User: The target is 2-amino-4-hydroxy-6-hydroxymethyldihydropteridine diphosphokinase, a folate synthesis enzyme, from Halieaceae.

Target sequence: MTEVFLGVGSNIDRESNLIAGLDALSALFGDLRTSAVYESEAIGFSGDPFLNMVVRAQSELAVGALQRALRDIEYAHGRPKNAKRFSSRRLDIDILLVGTLAGDIDGVALPRGEVLENAFVLRPLAELAPRHVHPTMNQTFSSLWASYDQPSQPLTRLALAWRGRTLGDDAPLELAS

Starting 65-residue minibinder: SEPVRELAEELIELIREFIEFLASGEASGDTIKDSYQIFYYDAQKILYRMIFHIRKDEREAAAQQ

Modelled complex:
């Protein structure tokens, strides 16, 4: 079993699609640890705000098999297998980390670059695993978040229920409100 | 900087692909709204990555003063 961190996002029917994604991930991995859900504001031009969260699970899958399994979940939720770009996509699931793996593994860049770049990835990740170490930066996620330029990418923490619990309740790291 | 230029090229390519999608005639009626939201989401992710690198470049320039 290897610990995996997954980014989950949506901006079309976004709450119901996030919940459907969590159900599918739970079916695949069993027990999940989840961050809160965060809403990102529009920059540059108008559109519906998008939601992001991070999921932590244990996996026996090799990286390539993991990617295929996650793609299958996306396809079941509105991403057609012969997808024309922009036709139908309701759910995004990205591999962020697989254990301590670093490099291009089975065509997947690990750790995912957005872990360090995007607040909507780093904040929920640091909330969920504050003492976990980024394998190439050799810093904890709480340290990376503390040094992050937080005002540059503002987030709103949302209360969203899944299976009778508010997401993020089992990860009580105090982050900027 | 190199990361900002690469992300800008990704954004330009995304815009070109969306324009080609619109020109193809596949989008119509209510589906064009969903197609725009997909384009918007992809663009927002690139823009947020660009902001990170622009702010990093600014901090590095200031530290060298």
């Amino acid at each position: 079993m290897t610990e995996v961190f997954l980014g989950v996002g949506s901006n079309i029917d976004r709450e119901s699609n996030l919940i459907a994604g969590l159900d599918a991930l739970s079916a695949l991995f069993g027990d999940l640890r989840t961050s809160a859900v965060y809403e990102s504001e529009a920059i540059g031009f108008s559109g519906d705000p998008f939601l992001n969260m991070v999921v932590r699970a244990q996996s026996e899958l090799a990286v390539g098999a993991l990617q295929r399994a996650l793609r299958d979940i996306e396809y079941a939720h509105g991403r057609p297998k012969n997808a024309k770009r922009f036709s139908s996509r309701r759910l995004d699931i990205d591999i962020l980390l697989v254990g301590t793996l670093a490099g291009d593994i089975d065509g997947v860049a690990l750790p995912r670059g957005e872990v360090l770049e995007n607040a909507f990835v780093l904040r929920p990740l640091a909330e969920l695993a504050p003492r976990h170490v980024h394998p190439t930066m050799n810093q904890t996620f709480s340290s990376l978040w503390a040094s992050y330029d937080q005002p540059s990418q503002p987030l709103t923490r949302l209360a969203l229920a899944w299976r009778g619990r508010t997401l993020g309740d089992d990860a009580p790291l105090e982050l900027a409100s | 900087s190199e990361p900002v230029r690469e992300l800008a090229e990704e954004l330009i390519e995304l815009i070109r692909e969306f324009i080609e999608f619109l020109a193809s005639g596949e989008a119509s009626g209510d589906t064009i709204k969903d197609s725009y939201q997909i384009f918007y989401y992809d663009a927002q992710k690139i823009l947020y990555r660009m902001i990170f690198h622009i702010r990093k470049d600014e901090r590095e320039a200031a530290a060298q003063q």

What is the site like?

Advisor: It combines loops bearing the target's F45 and F86 with a strand surface around F50 and D92, flanked by charged residues. The binder's second helix makes most of the contacts. All structures and outcomes here come from computation, with nothing measured.

User: The starting design is the baseline. What about I to M at position 38, Q to E at position 44 and Y to E at position 48?

Advisor: In helix 2, binder I38 touches target I12 and the F86 loop, while binder Q44 and Y48 both meet target I43 and F50. Predicted affinity decreases sharply. No reliable pose emerges, so contacts cannot explain the loss.

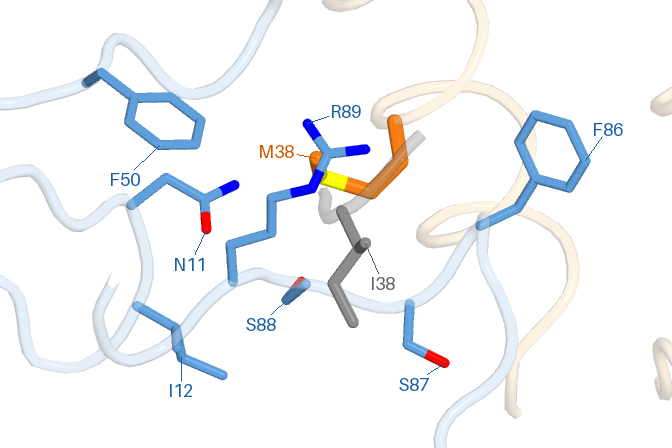
I to M at position 38, old side chain gray and new orange, with target residues including I12, F86 and R89 in blue. The close-ups each come from a single predicted structure, whose polar contacts are dashed; the text counts only contacts that most of the models share.

User: And E to F at position 17?

Advisor: Binder E17, in helix 1, forms a salt bridge with target R85 and touches F86. Predicted affinity is essentially unchanged, so the baseline stays. The ring lies against both residues, perhaps offsetting the lost charge pair.

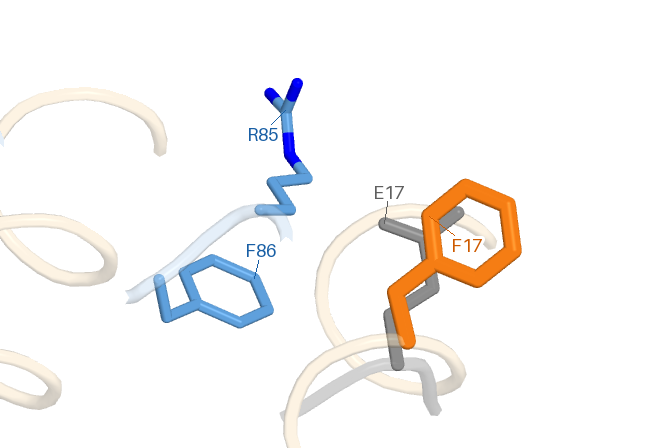
E to F at position 17, with target R85 and F86.

User: What does Y to A at position 48 do?

Advisor: Binder Y48 touches target S40, I43, F50, F120 and Q153 and hydrogen-bonds to the E41 backbone. The calculation favors the edit, which joins the baseline. Alanine keeps only a backbone hydrogen bond to target Q153, but binder R49 gains contacts with target E117 and N118. Removing bulk may let the helix settle better.

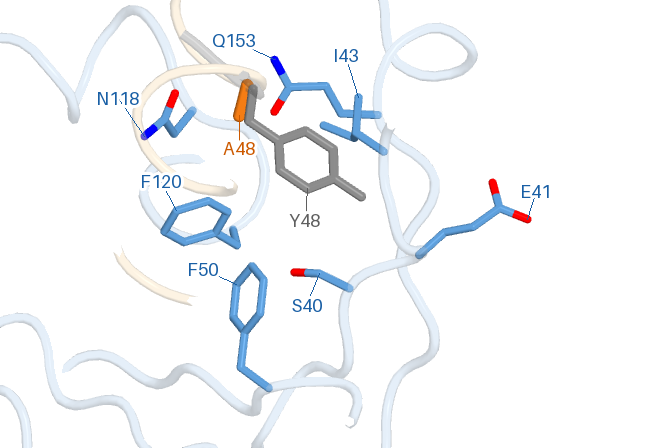
Y to A at position 48, with target I43, F50, F120 and Q153.

User: How about F to H at position 52?

Advisor: Binder F52 rests against target E117 and Y148. Predicted affinity decreases. Histidine keeps only E117, suggesting that the smaller, more polar ring covers this patch less well.

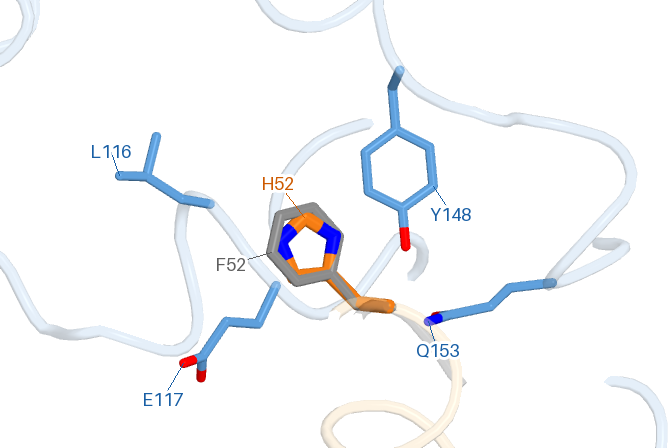
F to H at position 52, with target E117 and Y148.

User: Suppose a round combines E to M at position 17, L to S at position 47 and R to H at position 55.

Advisor: Binder E17 meets target R85 and F86, L47 covers target I43 and F45, and R55 pairs with target D149. The combination is strongly disfavored by the calculation. Methionine keeps both neighbors, serine only grazes its own, and histidine hydrogen-bonds to D149. Lost hydrophobic packing and lost salt bridges could both contribute.

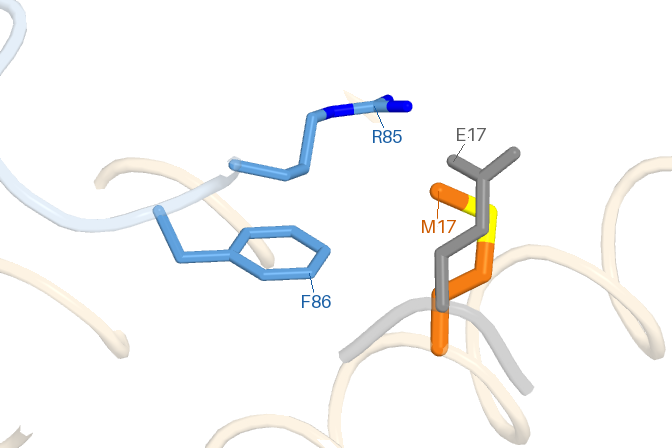
E to M at position 17, with target R85 and F86.

User: What happens with D to G at position 34?

Advisor: Binder D34, early in helix 2, touches target I12 and forms a salt bridge with R90. There is a large decrease in predicted affinity. Glycine loses the bridge and hardly reaches I12, while binder Q37 and F39 also lose contacts. Its flexibility may loosen the helix too.

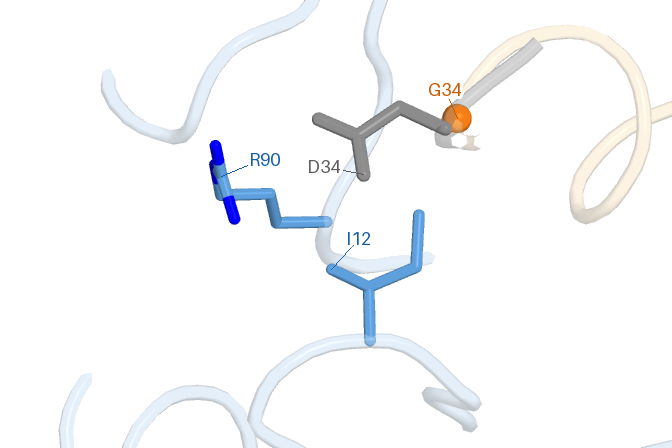
D to G at position 34, with target I12 and R90.

User: And D to V at position 34, A to N at position 48 and I to Q at position 51 together?

Advisor: Binder D34 pairs with target R90, the A48 backbone bonds to target Q153, and I51 touches target I43. Predicted affinity decreases greatly. The complex cannot be modelled with confidence, and no single edit can be blamed.

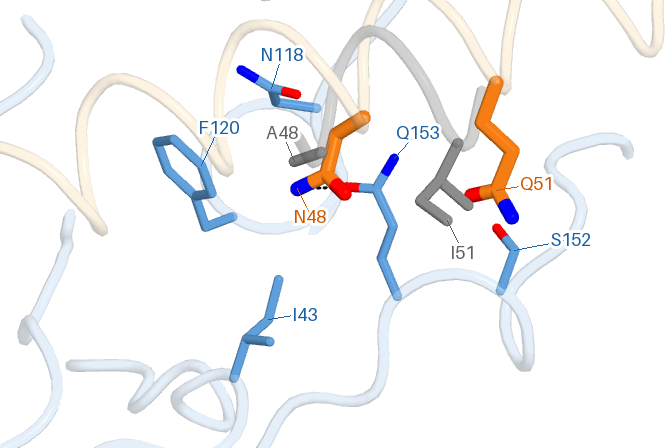
A to N at position 48 and I to Q at position 51, with target I43, F120 and Q153.

User: What about Y to W at position 36?

Advisor: Binder Y36 lies against target F45 and hydrogen-bonds to the S46 backbone. The calculation disfavors the swap. Tryptophan merely brushes S46, and neighboring contacts fall away, so its larger ring probably fits this loop poorly.

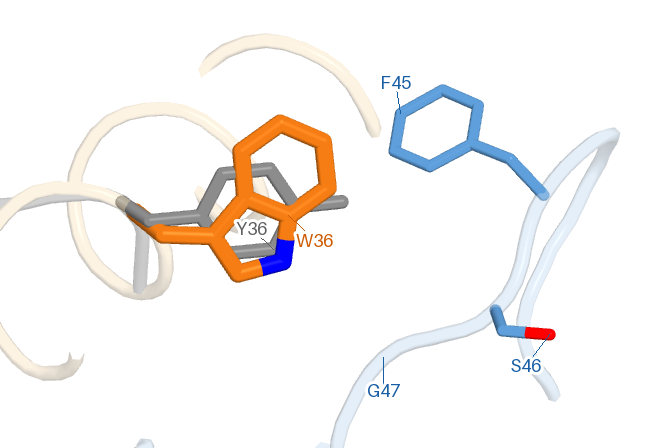
Y to W at position 36, with target F45, S46 and G47.

User: And A to S at position 48?

Advisor: Binder A48 bonds to target Q153 through its backbone. With serine, predicted affinity decreases. That bond survives, but binder F39 loses target F45. The link is unclear, though serine's weaker preference for helices may matter.

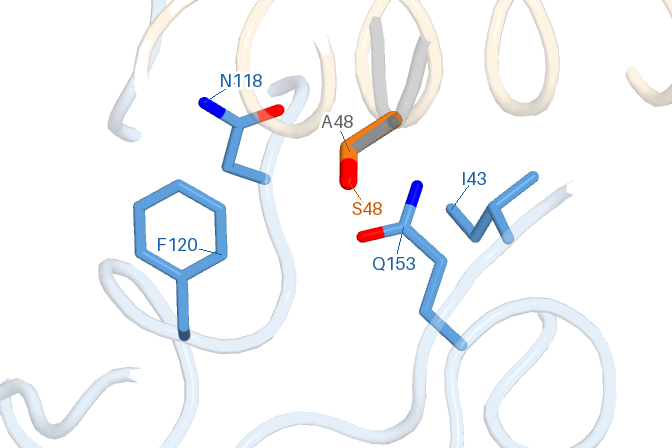
A to S at position 48, with target I43, F120 and Q153.

User: How does S to V at position 35 fare?

Advisor: Binder S35 touches target F86 and hydrogen-bonds to its backbone. Valine is disfavored by the calculation. It still touches F86 but has no hydroxyl for the bond, which is the likely cost.

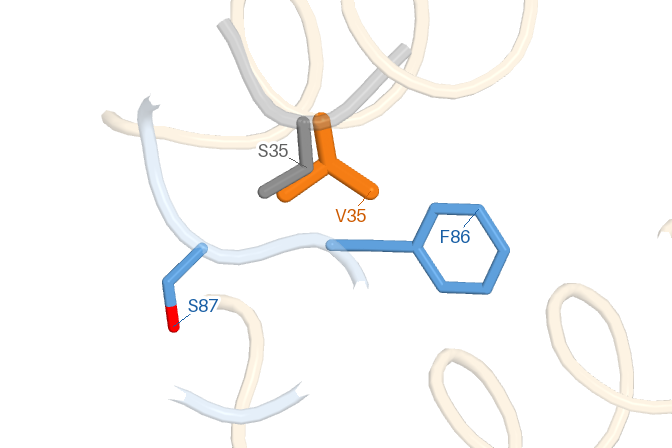
S to V at position 35, with target F86 and S87.

User: What about Q to N at position 37?

Advisor: Binder Q37 contacts target N11, I12 and D48, bonding to the D48 backbone. Predicted affinity increases, making this the baseline. Asparagine keeps those contacts and adds another hydrogen bond to D48, which also gains a salt bridge from binder K33. The shorter amide seems to suit the spacing.

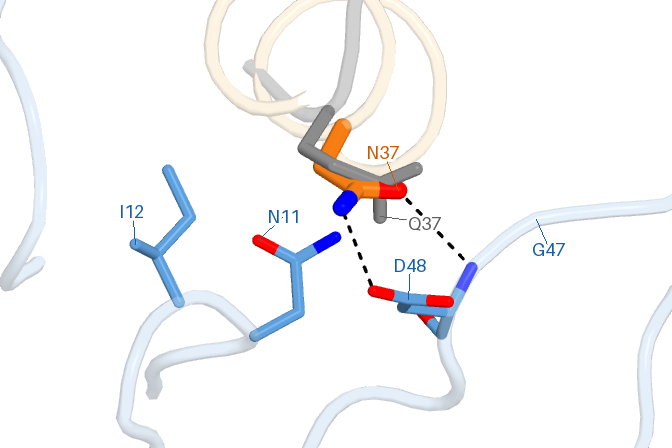
Q to N at position 37, with target N11, I12 and D48.

User: And Y to S at position 40?

Advisor: Binder Y40 lies along target F45, S46 and G47. This edit decreases predicted affinity. Serine bonds to the S46 backbone, apparently too little to replace the ring's packing in this setting.

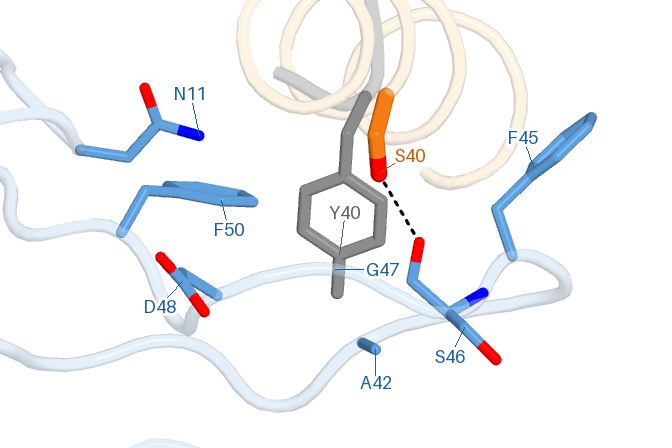
Y to S at position 40, with target F45, S46 and G47.

User: What does Y to N at position 41 do?

Advisor: Binder Y41 reaches target G9, S10, N11, F50 and D92 and hydrogen-bonds to N52. The calculation disfavors the edit heavily. Asparagine retains only F50, presumably being too short to fill this space.

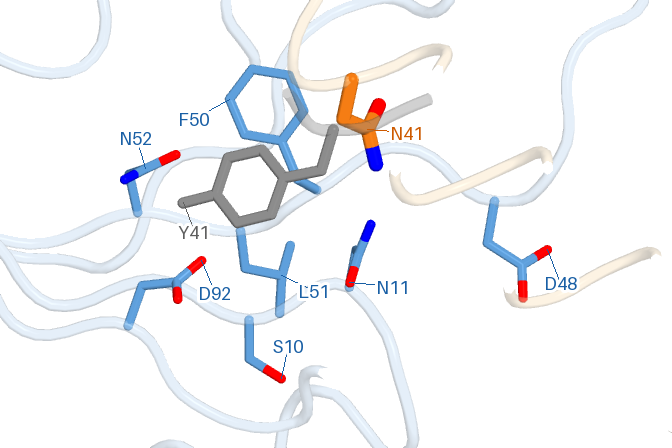
Y to N at position 41, with target N11, F50, N52 and D92.

User: How about F to Y at position 21?

Advisor: Binder F21, in helix 1, touches target K84, F86 and S87. Predicted affinity holds about level, and the baseline stays. Tyrosine keeps K84 and F86, and its hydroxyl finds no evident partner.

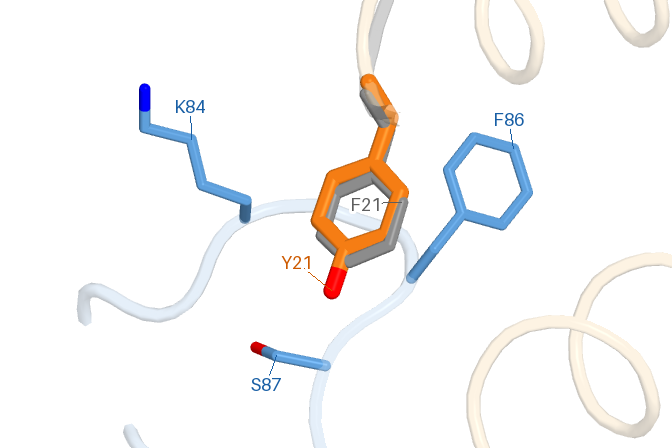
F to Y at position 21, with target K84, F86 and S87.

User: And Y to F at position 36?

Advisor: Binder Y36 now rests on target F45 and S46, bonding to the S46 backbone. Predicted affinity decreases steeply. Phenylalanine makes no lasting contact, and binder K33 and D34 lose their salt bridges. The hydroxyl may anchor this end of the helix.

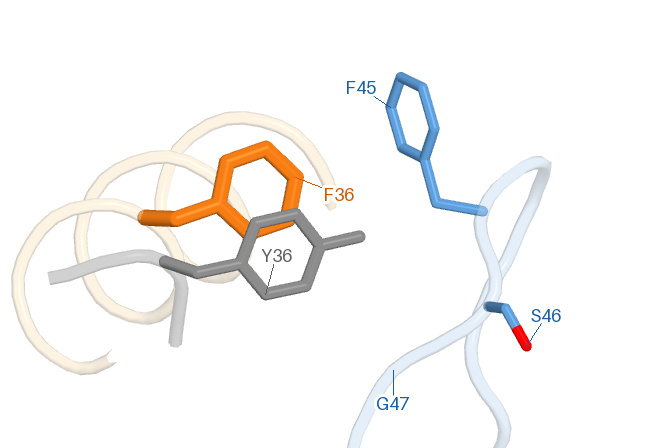
Y to F at position 36, with target F45, S46 and G47.

User: What about a round with E to W at position 17, Y to S at position 40 and Q to N at position 44?

Advisor: Binder E17 meets target R85 and F86, Y40 lines the target's F45 loop, and Q44 contacts target I43 and F50. The set is favored by the calculation and enters the baseline. Tryptophan covers R85 and F86, serine bonds to the F45 backbone, and asparagine bonds to the backbones of target I43 and G44. Binder L11 and I15 now reach F45 too. Smaller side chains may let the loop approach, but no edit earns sole credit, and the serine alone is disfavored.

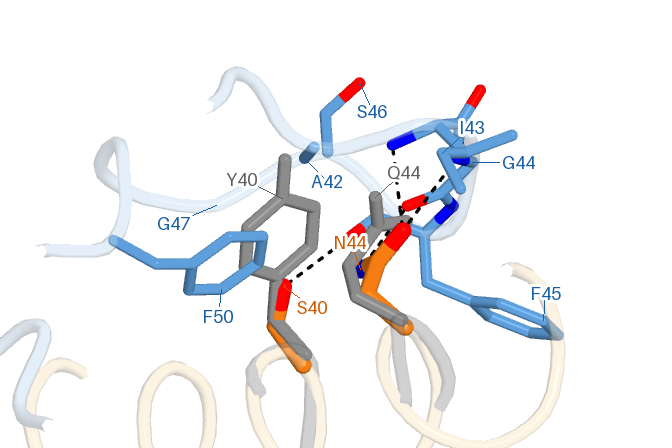
Q to N at position 44 and Y to S at position 40, with target I43, G44 and F45.

User: On this baseline, what does Y to W at position 36 do?

Advisor: Binder Y36 hydrogen-bonds to the backbones of target F45 and S46. Predicted affinity decreases. Tryptophan keeps only the S46 bond, and binder I15 loses F45, again suggesting that tyrosine's geometry suits the loop better.

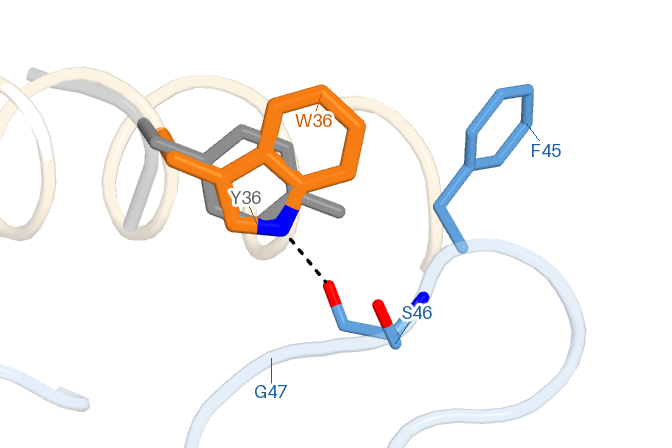
Y to W at position 36, with target F45, S46 and G47.

User: Which design comes out best overall?

Advisor: It carries W17, N37, S40, N44 and A48, and its predicted affinity is far above that of the start.

Final sequence: SEPVRELAEELIELIRWFIEFLASGEASGDTIKDSYNIFSYDANKILARMIFHIRKDEREAAAQQ

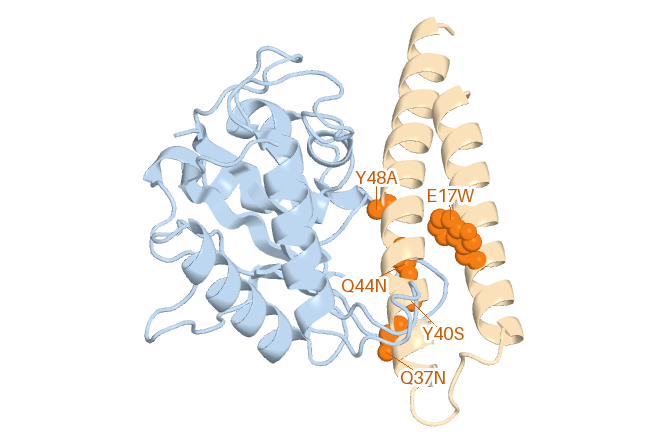
The final complex, with the target pale blue, the binder pale orange and changed side chains as orange spheres.

User: So what does this target want from a binder?

Advisor: The predictions favor tyrosines at binder positions 36 and 41, one bonding to the target's F45 loop and the other reaching its strands. They also favor aspartate at 34 to pair with target R90, serine at 35 to bond to the target's F86 backbone, a short amide at 37, small nonpolar alanine at 48 and phenylalanine at 52. Binder S40 and N44 are favored as a set with W17. The case for keeping binder I38, L47, I51 and R55 is weaker, resting on combined edits.

The predictions argue against F or W at 36, N at 41, G at 34, V at 35, Y or S at 48, H at 52, and S at 40 on its own.